MntR is a bacterial helix-turn-helix transcriptional regulator that senses manganese. The site addressed here combined acidic side chains from several helices with a short loop bearing a phenylalanine, a valine and a histidine.

Target sequence: MPTPSMEDYIEKIYSLIETKGYARVSDIADELFVHPSSVTKMVQKLDKDEYLIYEKYRGLILTPKGTQMGKRLLERHALLESFLSIIGVDPSHIYHDVEGIEHHLSWNSIDRIGDVVQFFENHPDALKTLKAMETTKPETKE

The starting design was a helical minibinder of 63 residues: GRITREQARQIRRALRNALEEDPSEAAYQDYLALLRERLGPAFENDRELQRELREIYEEYASR

Co-folded model of the target and the binder:
Amino acid sequence: MPTPSMEDYIEKIYSLIETKGYARVSDIADELFVHPSSVTKMVQKLDKDEYLIYEKYRGLILTPKGTQMGKRLLERHALLESFLSIIGVDPSHIYHDVEGIEHHLSWNSIDRIGDVVQFFENHPDALKTLKAMETTKPETKE
Amino acid sequence: GRITREQARQIRRALRNALEEDPSEAAYQDYLALLRERLGPAFENDRELQRELREIYEEYASR
């Protein structure tokens, strides 16, 4: 079970591979503001847990498990932003709110949130009805 | 340049992760030394971030 710290590494590694074609220990250390020795320890742990294969002097490669997880983690952030936007959260709060919750939801909850987002994307009349509640639901009658 | 909001978030998270494993003052000072090496004046001049990092350390030191 990946910890929040493990998730940050997997997501960053996935993102680097997608944009650069590879992920070096030094690149990961720079992006996460940690010492390269900390990256080495974490990639060894991720290797043990089968998220990646790490061979000293040859680099690292995400396994299918690691690639799937990395993709899910990156998509999770975007999904939560979409969800908060759909339910009417002020854009100025969305980034902070996603950061506060994204590591603390079960994947079952994330999947159900995905279903809700897809539902409203596919049912514009239902979305209009939802948004009308904002205008008729005063915040203690401001 | 200046430390961006996203960089500051990454920095605060990295310190918390390090202190979860080793809440010692030595670990804290080692992390500050890393930031000084990597960010130089951008970190030295960011008094708000320095204060936030000290508050994080004090949170772990009081446990």

None of these binders was ever made or assayed, so every structure and every effect on binding is a prediction.

At the start, the binder's first helix placed Gln7, Gln10 and Ile11 against target Phe33 in the loop, and also reached target Ser5, Asp8, Tyr95 and Glu99. Its second helix met the loop and neighbouring residues through Tyr31, Leu34, Arg38 and Leu39. Each step mutated the current lead, the best design up to that point, and was compared with it.

## Step 1: Position 13

Arg13→Tyr, in the binder's first helix, lowered predicted affinity. The arginine had rested against target Asp8 and formed a salt bridge with it, a pairing of opposite charges that neutral tyrosine cannot make. The variant could not be placed reliably on the target, so the lost charge was a likely explanation rather than a demonstrated one. The starting design remained the current lead.

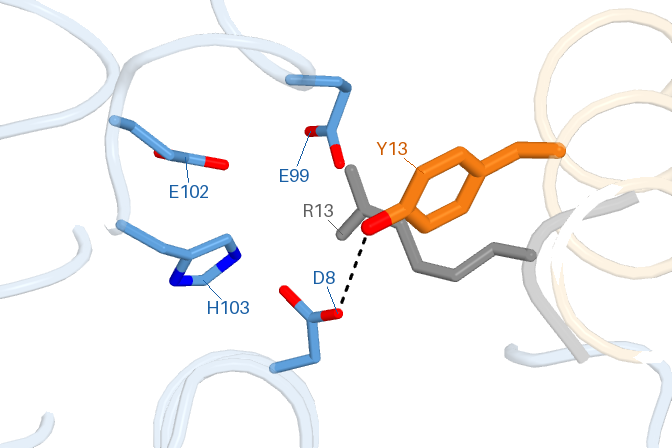
Arg13→Tyr, with the old side chain in gray, the new one in orange, and target Asp8, Glu99, Glu102 and His103 in blue. Dashes in these pictures mark polar contacts in a single prediction; the text counts only contacts that most of the models share.

## Step 2: Position 31

Computed binding went down with Tyr31→Phe in the second helix, and the mutation was dropped. Tyr31 had made a hydrogen bond to the backbone of target Phe33. Phenylalanine keeps the ring and removes only the hydroxyl, which suggested that the polar tip mattered, although the variant's binding geometry was uncertain.

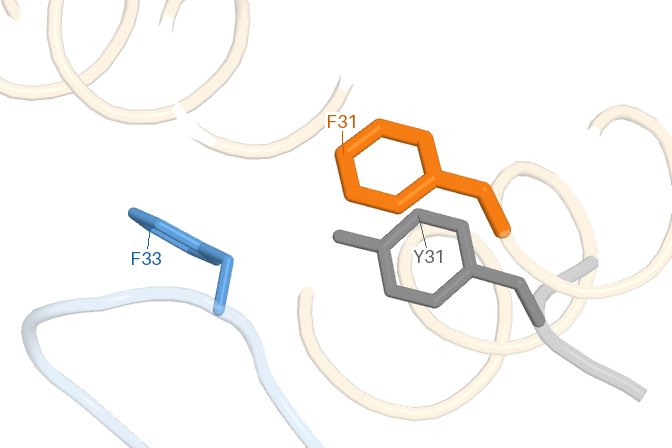
Tyr31→Phe beside target Phe33.

## Step 3: Positions 13 and 34

Arg13→Gln together with Leu34→Phe gave lower predicted affinity, and neither was kept. Glutamine removed the charge facing target Asp8, while phenylalanine put a larger, flatter group where Leu34, in the second helix, had fitted against target Val34 and His35. With two changes and no dependable model of the complex, the loss could not be assigned to either.

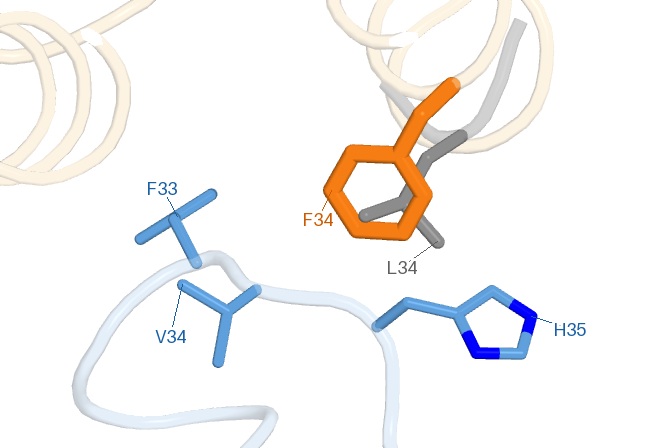
Leu34→Phe near target Phe33, Val34 and His35.

## Step 4: Positions 7 and 38

With Gln7→Ile and Arg38→Asn, computed binding went down sharply. Gln7 had leaned on target Phe33, and Arg38 had formed a salt bridge with target Asp30 plus hydrogen bonds to the backbone of target Ala29 and Val34. Short, neutral asparagine probably could not replace that network, but the new contacts were unresolved and the isoleucine may have contributed. The current lead was unchanged.

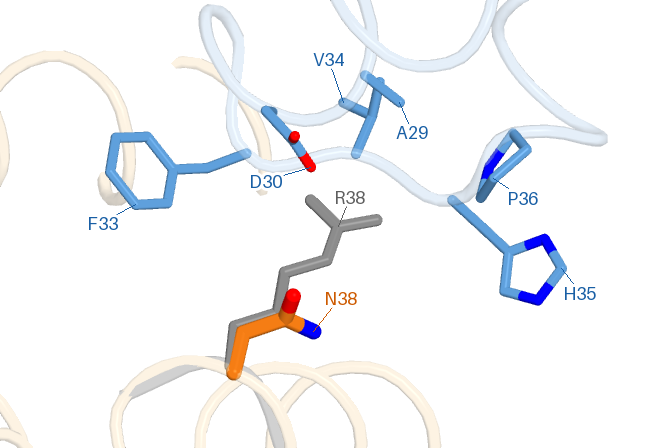
Arg38→Asn, overlaid on the earlier design's pose, with target Ala29, Asp30 and Phe33 through Pro36.

## Step 5: Position 34

Leu34→Asn alone made predicted affinity much lower and was discarded. Asparagine is close to leucine in size, but its amide prefers water or hydrogen-bond partners to a nonpolar surface. No convincing bound arrangement emerged, yet the result suggested that the contact with target Val34 and His35 depended on a hydrophobic side chain.

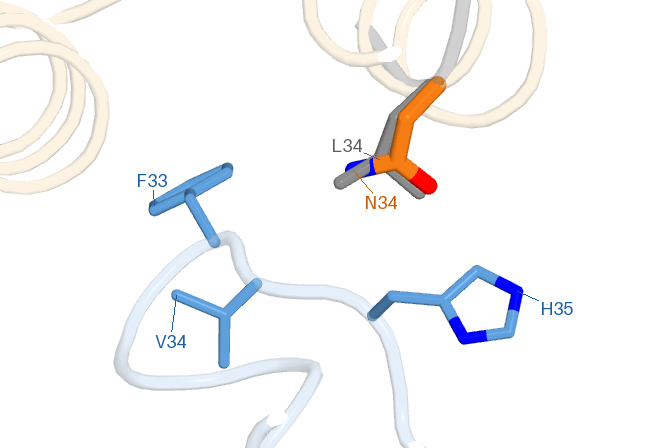
Leu34→Asn, superimposed on the earlier design's pose, with target Phe33, Val34 and His35.

## Step 6: Positions 13 and 31

Combining Arg13→Gln with Tyr31→Phe sent computed binding far down. The pair removed both the charge that met target Asp8 and the hydroxyl that reached the backbone of target Phe33. Losing a polar attachment on each helix may have explained the size of the drop, though the variant's position on the target was unclear. Neither mutation was retained.

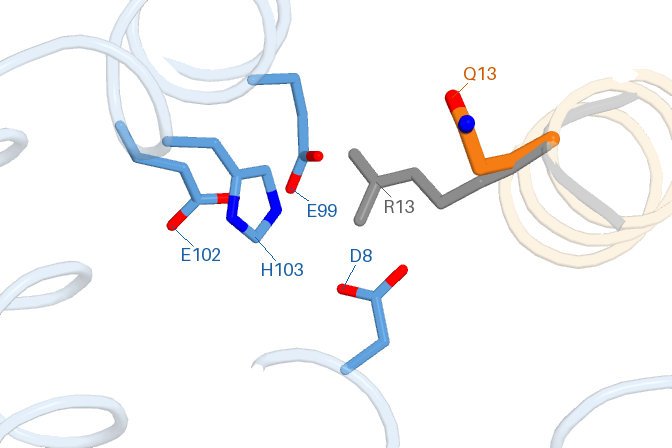
Arg13→Gln, overlaid on the earlier design's pose, with target Asp8, Glu99, Glu102 and His103.

## Step 7: Positions 7 and 11

Predicted affinity was much lower for Gln7→Tyr with Ile11→Leu, so the pair was set aside. Both original residues had touched target Phe33 from successive turns of the first helix. Tyrosine adds bulk and leucine moves the side chain's branch point, so either might have spoiled the fit around the ring. The modelled complex was too uncertain to tell.

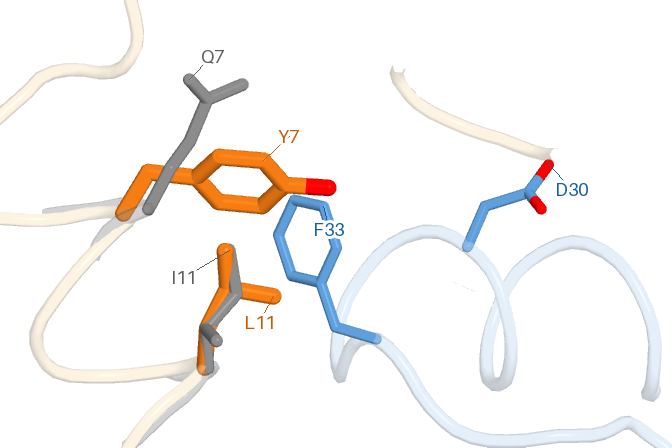
Gln7→Tyr and Ile11→Leu, placed on the earlier design's pose, with target Asp30 and Phe33.

## Step 8: Position 13

Arg13→Thr brought computed binding down and was not adopted. Threonine is short and uncharged, so it could not reproduce the salt bridge to target Asp8. Its own contacts could not be established, but a small neutral residue had now fared like the large neutral tyrosine, pointing toward charge as the missing property.

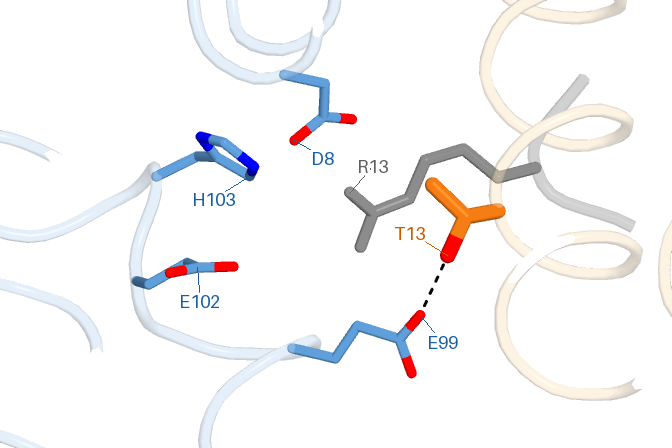
Arg13→Thr with target Asp8, Glu99, Glu102 and His103.

## Step 9: Positions 17 and 31

The variant carrying Asn17→His and Tyr31→Met had lower predicted affinity than the starting design, which stayed the current lead. Histidine enlarged a first-helix side chain that had sat against target Ser5. Methionine, like phenylalanine, cannot donate a hydrogen bond to the backbone of target Phe33. Either could have been costly, and there was no trustworthy structure to consult.

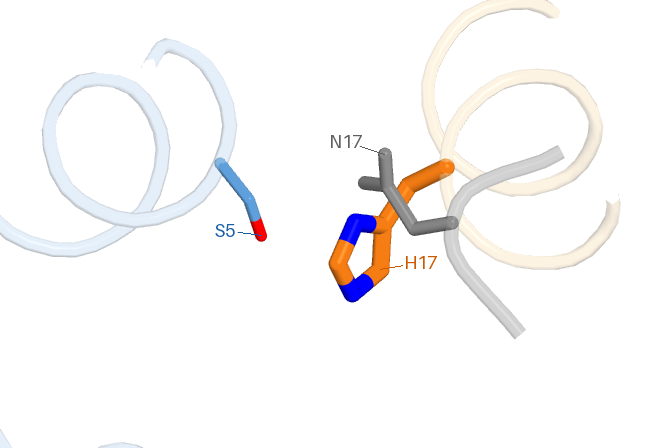
Asn17→His next to target Ser5.

## Step 10: Position 13

Arg13→Lys raised predicted affinity, and this variant became the current lead. Where arginine had paired with target Asp8, lysine formed salt bridges with both target Asp8 and Glu99. Nearby, binder Glu6 settled against target Tyr95, binder Arg9 touched target His96, and binder Gln10 gained a hydrogen bond to the backbone of target Leu32.

Unlike tyrosine, glutamine and threonine, lysine preserved the positive charge. Its compact charged tip apparently fitted among the acidic residues better than arginine's broad one.

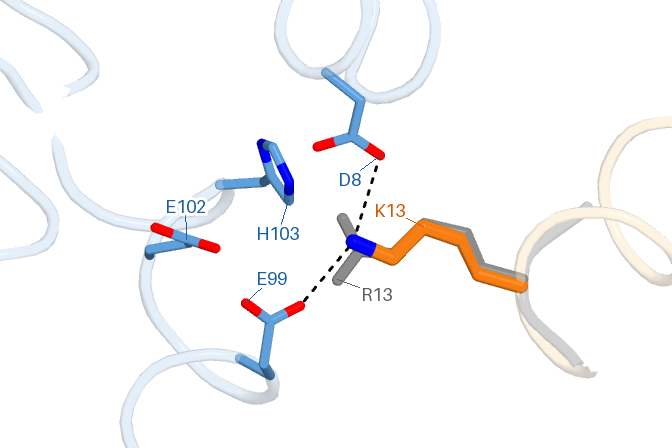
Arg13→Lys with target Asp8, Glu99, Glu102 and His103.

## Step 11: Positions 14 and 31

Computed binding went up with Ala14→Ser and Tyr31→Lys, and both joined Lys13 in the current lead. Ala14, in the first helix, had only grazed target Leu32, Phe33 and Val34, whereas serine hydrogen-bonded to the backbone of the first two. Lys31 preserved the bond that tyrosine had made to the backbone of target Phe33, consistent with that position needing a donor more than a ring.

Elsewhere, binder Arg9 exchanged its packing against target Tyr95 and His96 for packing and a hydrogen bond with target His77. Binder Arg5 came to rest on target Tyr95 as binder Glu6 lost its packing there. The serine's new bonds were a plausible source of the gain, but neither mutation was tried alone.

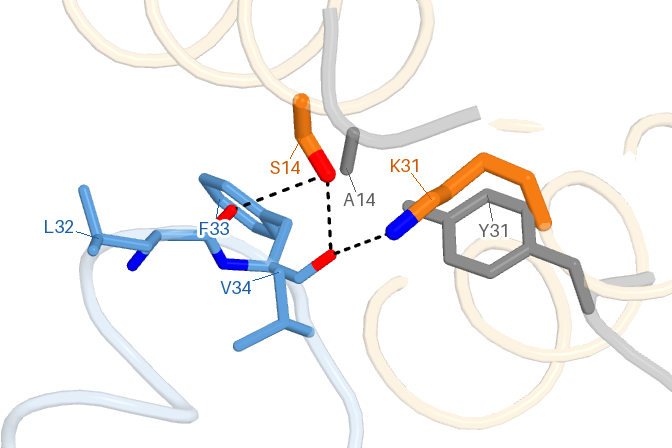
Ala14→Ser and Tyr31→Lys around target Leu32, Phe33 and Val34.

## Step 12: Position 10

Gln10→Asn left predicted affinity about the same, and the current lead kept its glutamine. The shorter amide still lay against target Phe33 and added a hydrogen bond to the backbone of target Glu31. A new hydrogen bond may bring little when it merely replaces bonds to water, which could have been the case here.

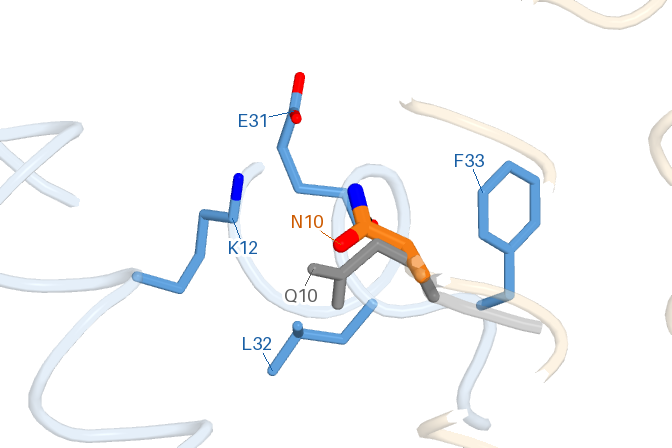
Gln10→Asn with target Lys12, Glu31, Leu32 and Phe33.

## Step 13: Position 11

After Ile11→Val, computed binding was essentially unchanged. Valine is one carbon smaller but branches at the same point, and it maintained the contact with target Phe33. The position seemed to tolerate this small trim without benefiting from it, and isoleucine stayed.

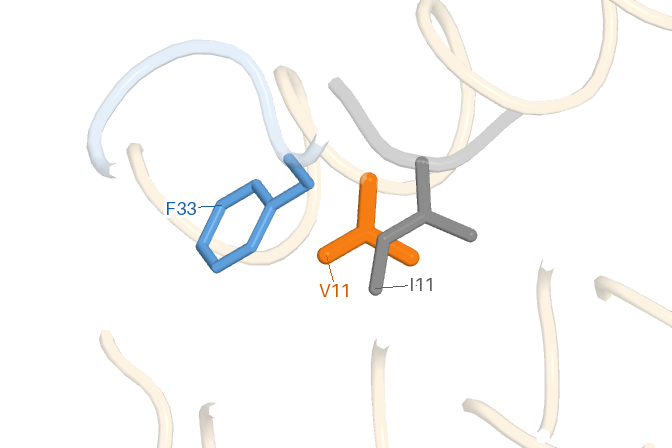
Ile11→Val against target Phe33.

## Step 14: Position 11

Ile11→Phe made predicted affinity far lower and was rejected. The new ring still touched target Phe33, but contacts changed farther along the helix. Binder Arg5 lost target Tyr95, and binder Arg9 left target His77 for target Tyr95 and a salt bridge with target Glu99. Given the tolerance for valine, the larger ring may have nudged the helix out of its preferred position.

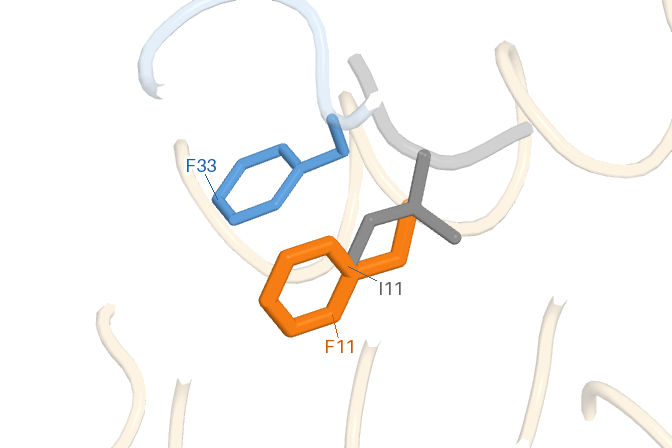
Ile11→Phe against target Phe33.

## Step 15: Positions 17 and 30

Asn17→Asp paired with Asp30→Thr took computed binding down, leaving the current lead in place. By then, Asn17 was both touching target Ser5 and hydrogen-bonding to target Asp8. Aspartate instead put a negative charge beside that acidic residue.

In the second helix, the binder's own Asp30 had rested on target His35 and hydrogen-bonded to it, while threonine found no consistent partner. Binder Arg9 also lost its bond to target His77 amid other packing shifts. Both the repulsion and the missing bonds could have contributed.

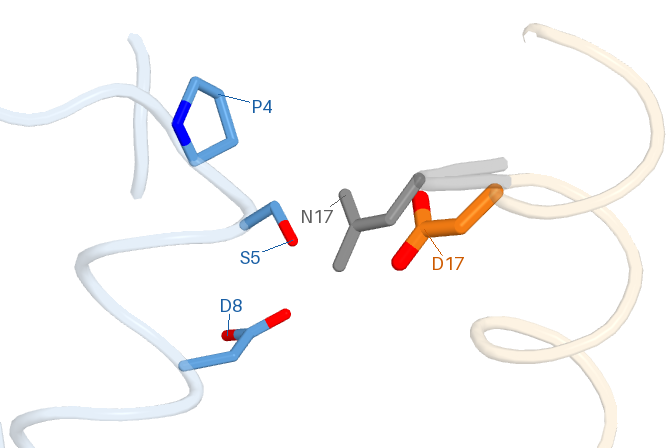
Asn17→Asp near target Pro4, Ser5 and Asp8.

## Step 16: Positions 5 and 17

Much lower predicted affinity followed Arg5→Phe with Asn17→His, both in the first helix, and neither was carried forward. The local contacts did not explain it: Phe5 still met target Tyr95, and His17 kept the contacts with target Ser5 and Asp8 while adding target Pro4. The cost may have been indirect, since binder Arg9 lost its hold on target His77 and its salt bridge with target Glu102.

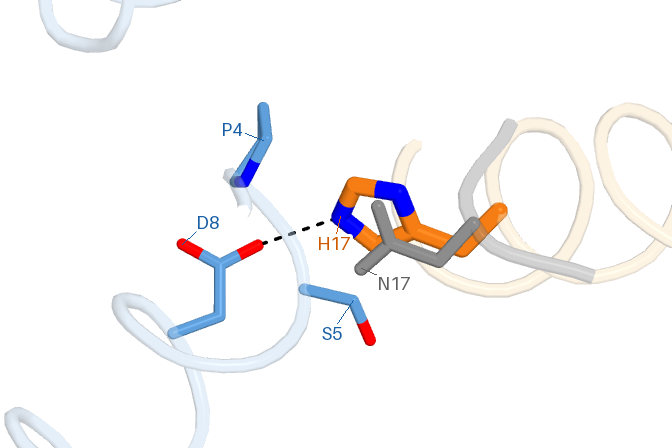
Asn17→His near target Pro4, Ser5 and Asp8.

## Step 17: Position 10

Computed binding held roughly level with Gln10→Asp, so the current lead stood. Aspartate stayed against target Phe33 and formed a salt bridge with target Lys12, but it also sat near the negative charge of target Glu31. Binder Arg9 lost its salt bridge with target Glu102, and binder Arg12 its packing against target Glu99. Gains and losses appeared to cancel.

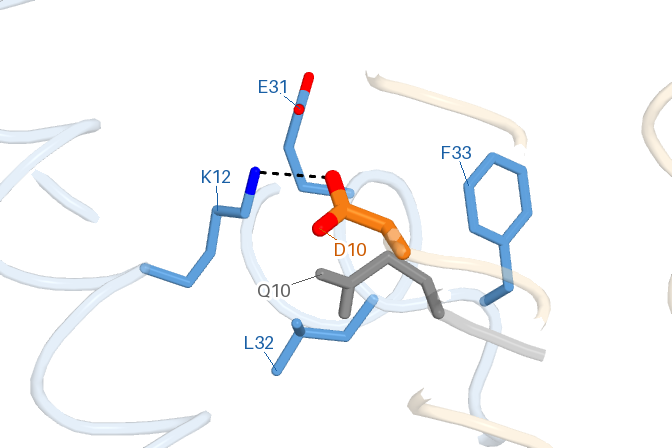
Gln10→Asp with target Lys12, Glu31, Leu32 and Phe33.

## Step 18: Position 10

With Gln10→Arg, predicted affinity was higher, and the mutation entered the current lead. Arginine retained the contact with target Phe33, extended it to target Leu32 and formed a salt bridge with target Glu11. Binder Lys13 also gained a hydrogen bond to target His103.

Arginine's long stem and charged end probably allowed it to cover the loop while reaching a partner that the shorter residues had missed. Those gains seemed to outweigh its closeness to the positive charge of target Lys12.

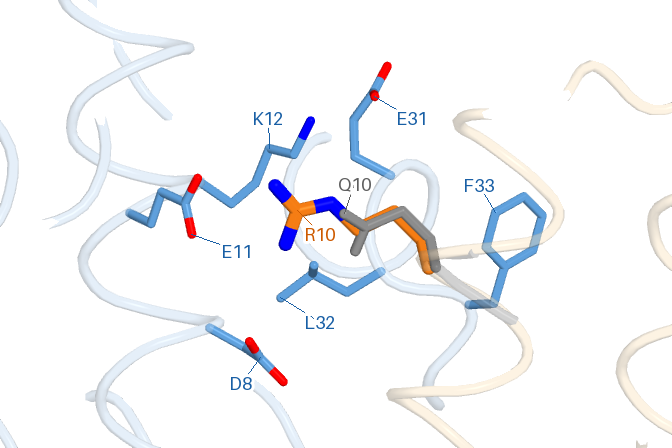
Gln10→Arg among target Asp8, Glu11, Lys12, Glu31, Leu32 and Phe33.

## Step 19: Positions 6 and 11

Glu6→Asp with Ile11→Ala drove computed binding down steeply, and the pair was dropped. The shorter aspartate lost the hydrogen bond to target Tyr95, and alanine, though still touching target Phe33, offered much less surface than isoleucine or valine.

Binder Arg5, Gln7 and Arg9 lost contacts with target Tyr95, Phe33 and Glu11, respectively. New contacts from binder Arg10 to target Glu31 and from binder Leu34 to target Phe33 evidently did not compensate. Either shortened side chain, or both, could have loosened the first helix.

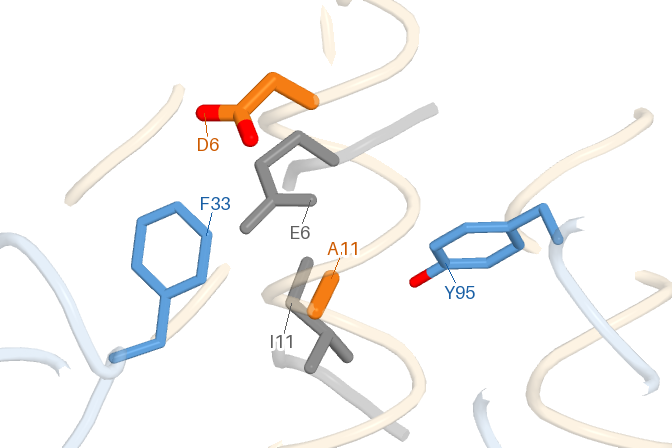
Ile11→Ala and Glu6→Asp with target Phe33 and Tyr95.

## The resulting design

The best design was the one from step 18, carrying Gln10→Arg, Arg13→Lys, Ala14→Ser and Tyr31→Lys. Its predicted affinity was far higher than that of the starting design, and its interface was modelled with confidence.

Final sequence: GRITREQARRIRKSLRNALEEDPSEAAYQDKLALLRERLGPAFENDRELQRELREIYEEYASR

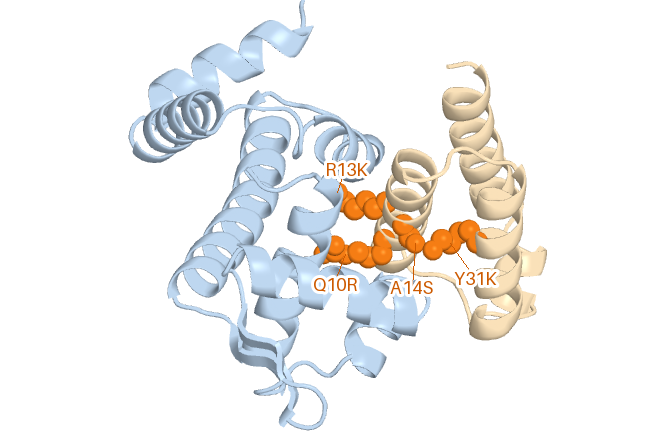
The whole final complex, with the target in pale blue, the binder in pale orange and the side chains that differ from the start as orange spheres.

## What the predictions favored

The predictions favored a close fit around target Phe33, supplied by binder Gln7, Arg10, Ile11, Ser14, Leu35 and Leu39. Position 11 did best with isoleucine or valine, and position 34 with leucine against target Val34 and His35. Hydrogen-bond donors at binder positions 14, 31 and 38 held the loop's backbone, with Arg38 also pairing with target Asp30.

Toward the target's acidic surface, the favored designs presented positive charge from the first helix. Single mutations supported lysine at position 13, which finally paired with target Asp8 and Glu102, and arginine at position 10, which reached target Glu11. Binder Arg9 and Arg12 extended this network, and several variants with lower predicted affinity lacked the bond from Arg9 to target His77. Binder Glu6, Asn17 and Asp30 added hydrogen bonds, although their separate contributions were never isolated.

The clearest things to avoid were a neutral residue at position 13, a side chain unable to donate a hydrogen bond at 31, a bulky ring at 11 and a polar amide at 34. Paired mutations also cautioned, less conclusively, against shortening positions 6 or 38, cutting position 11 back to alanine, and placing histidine or a negative charge at position 17 beside target Asp8.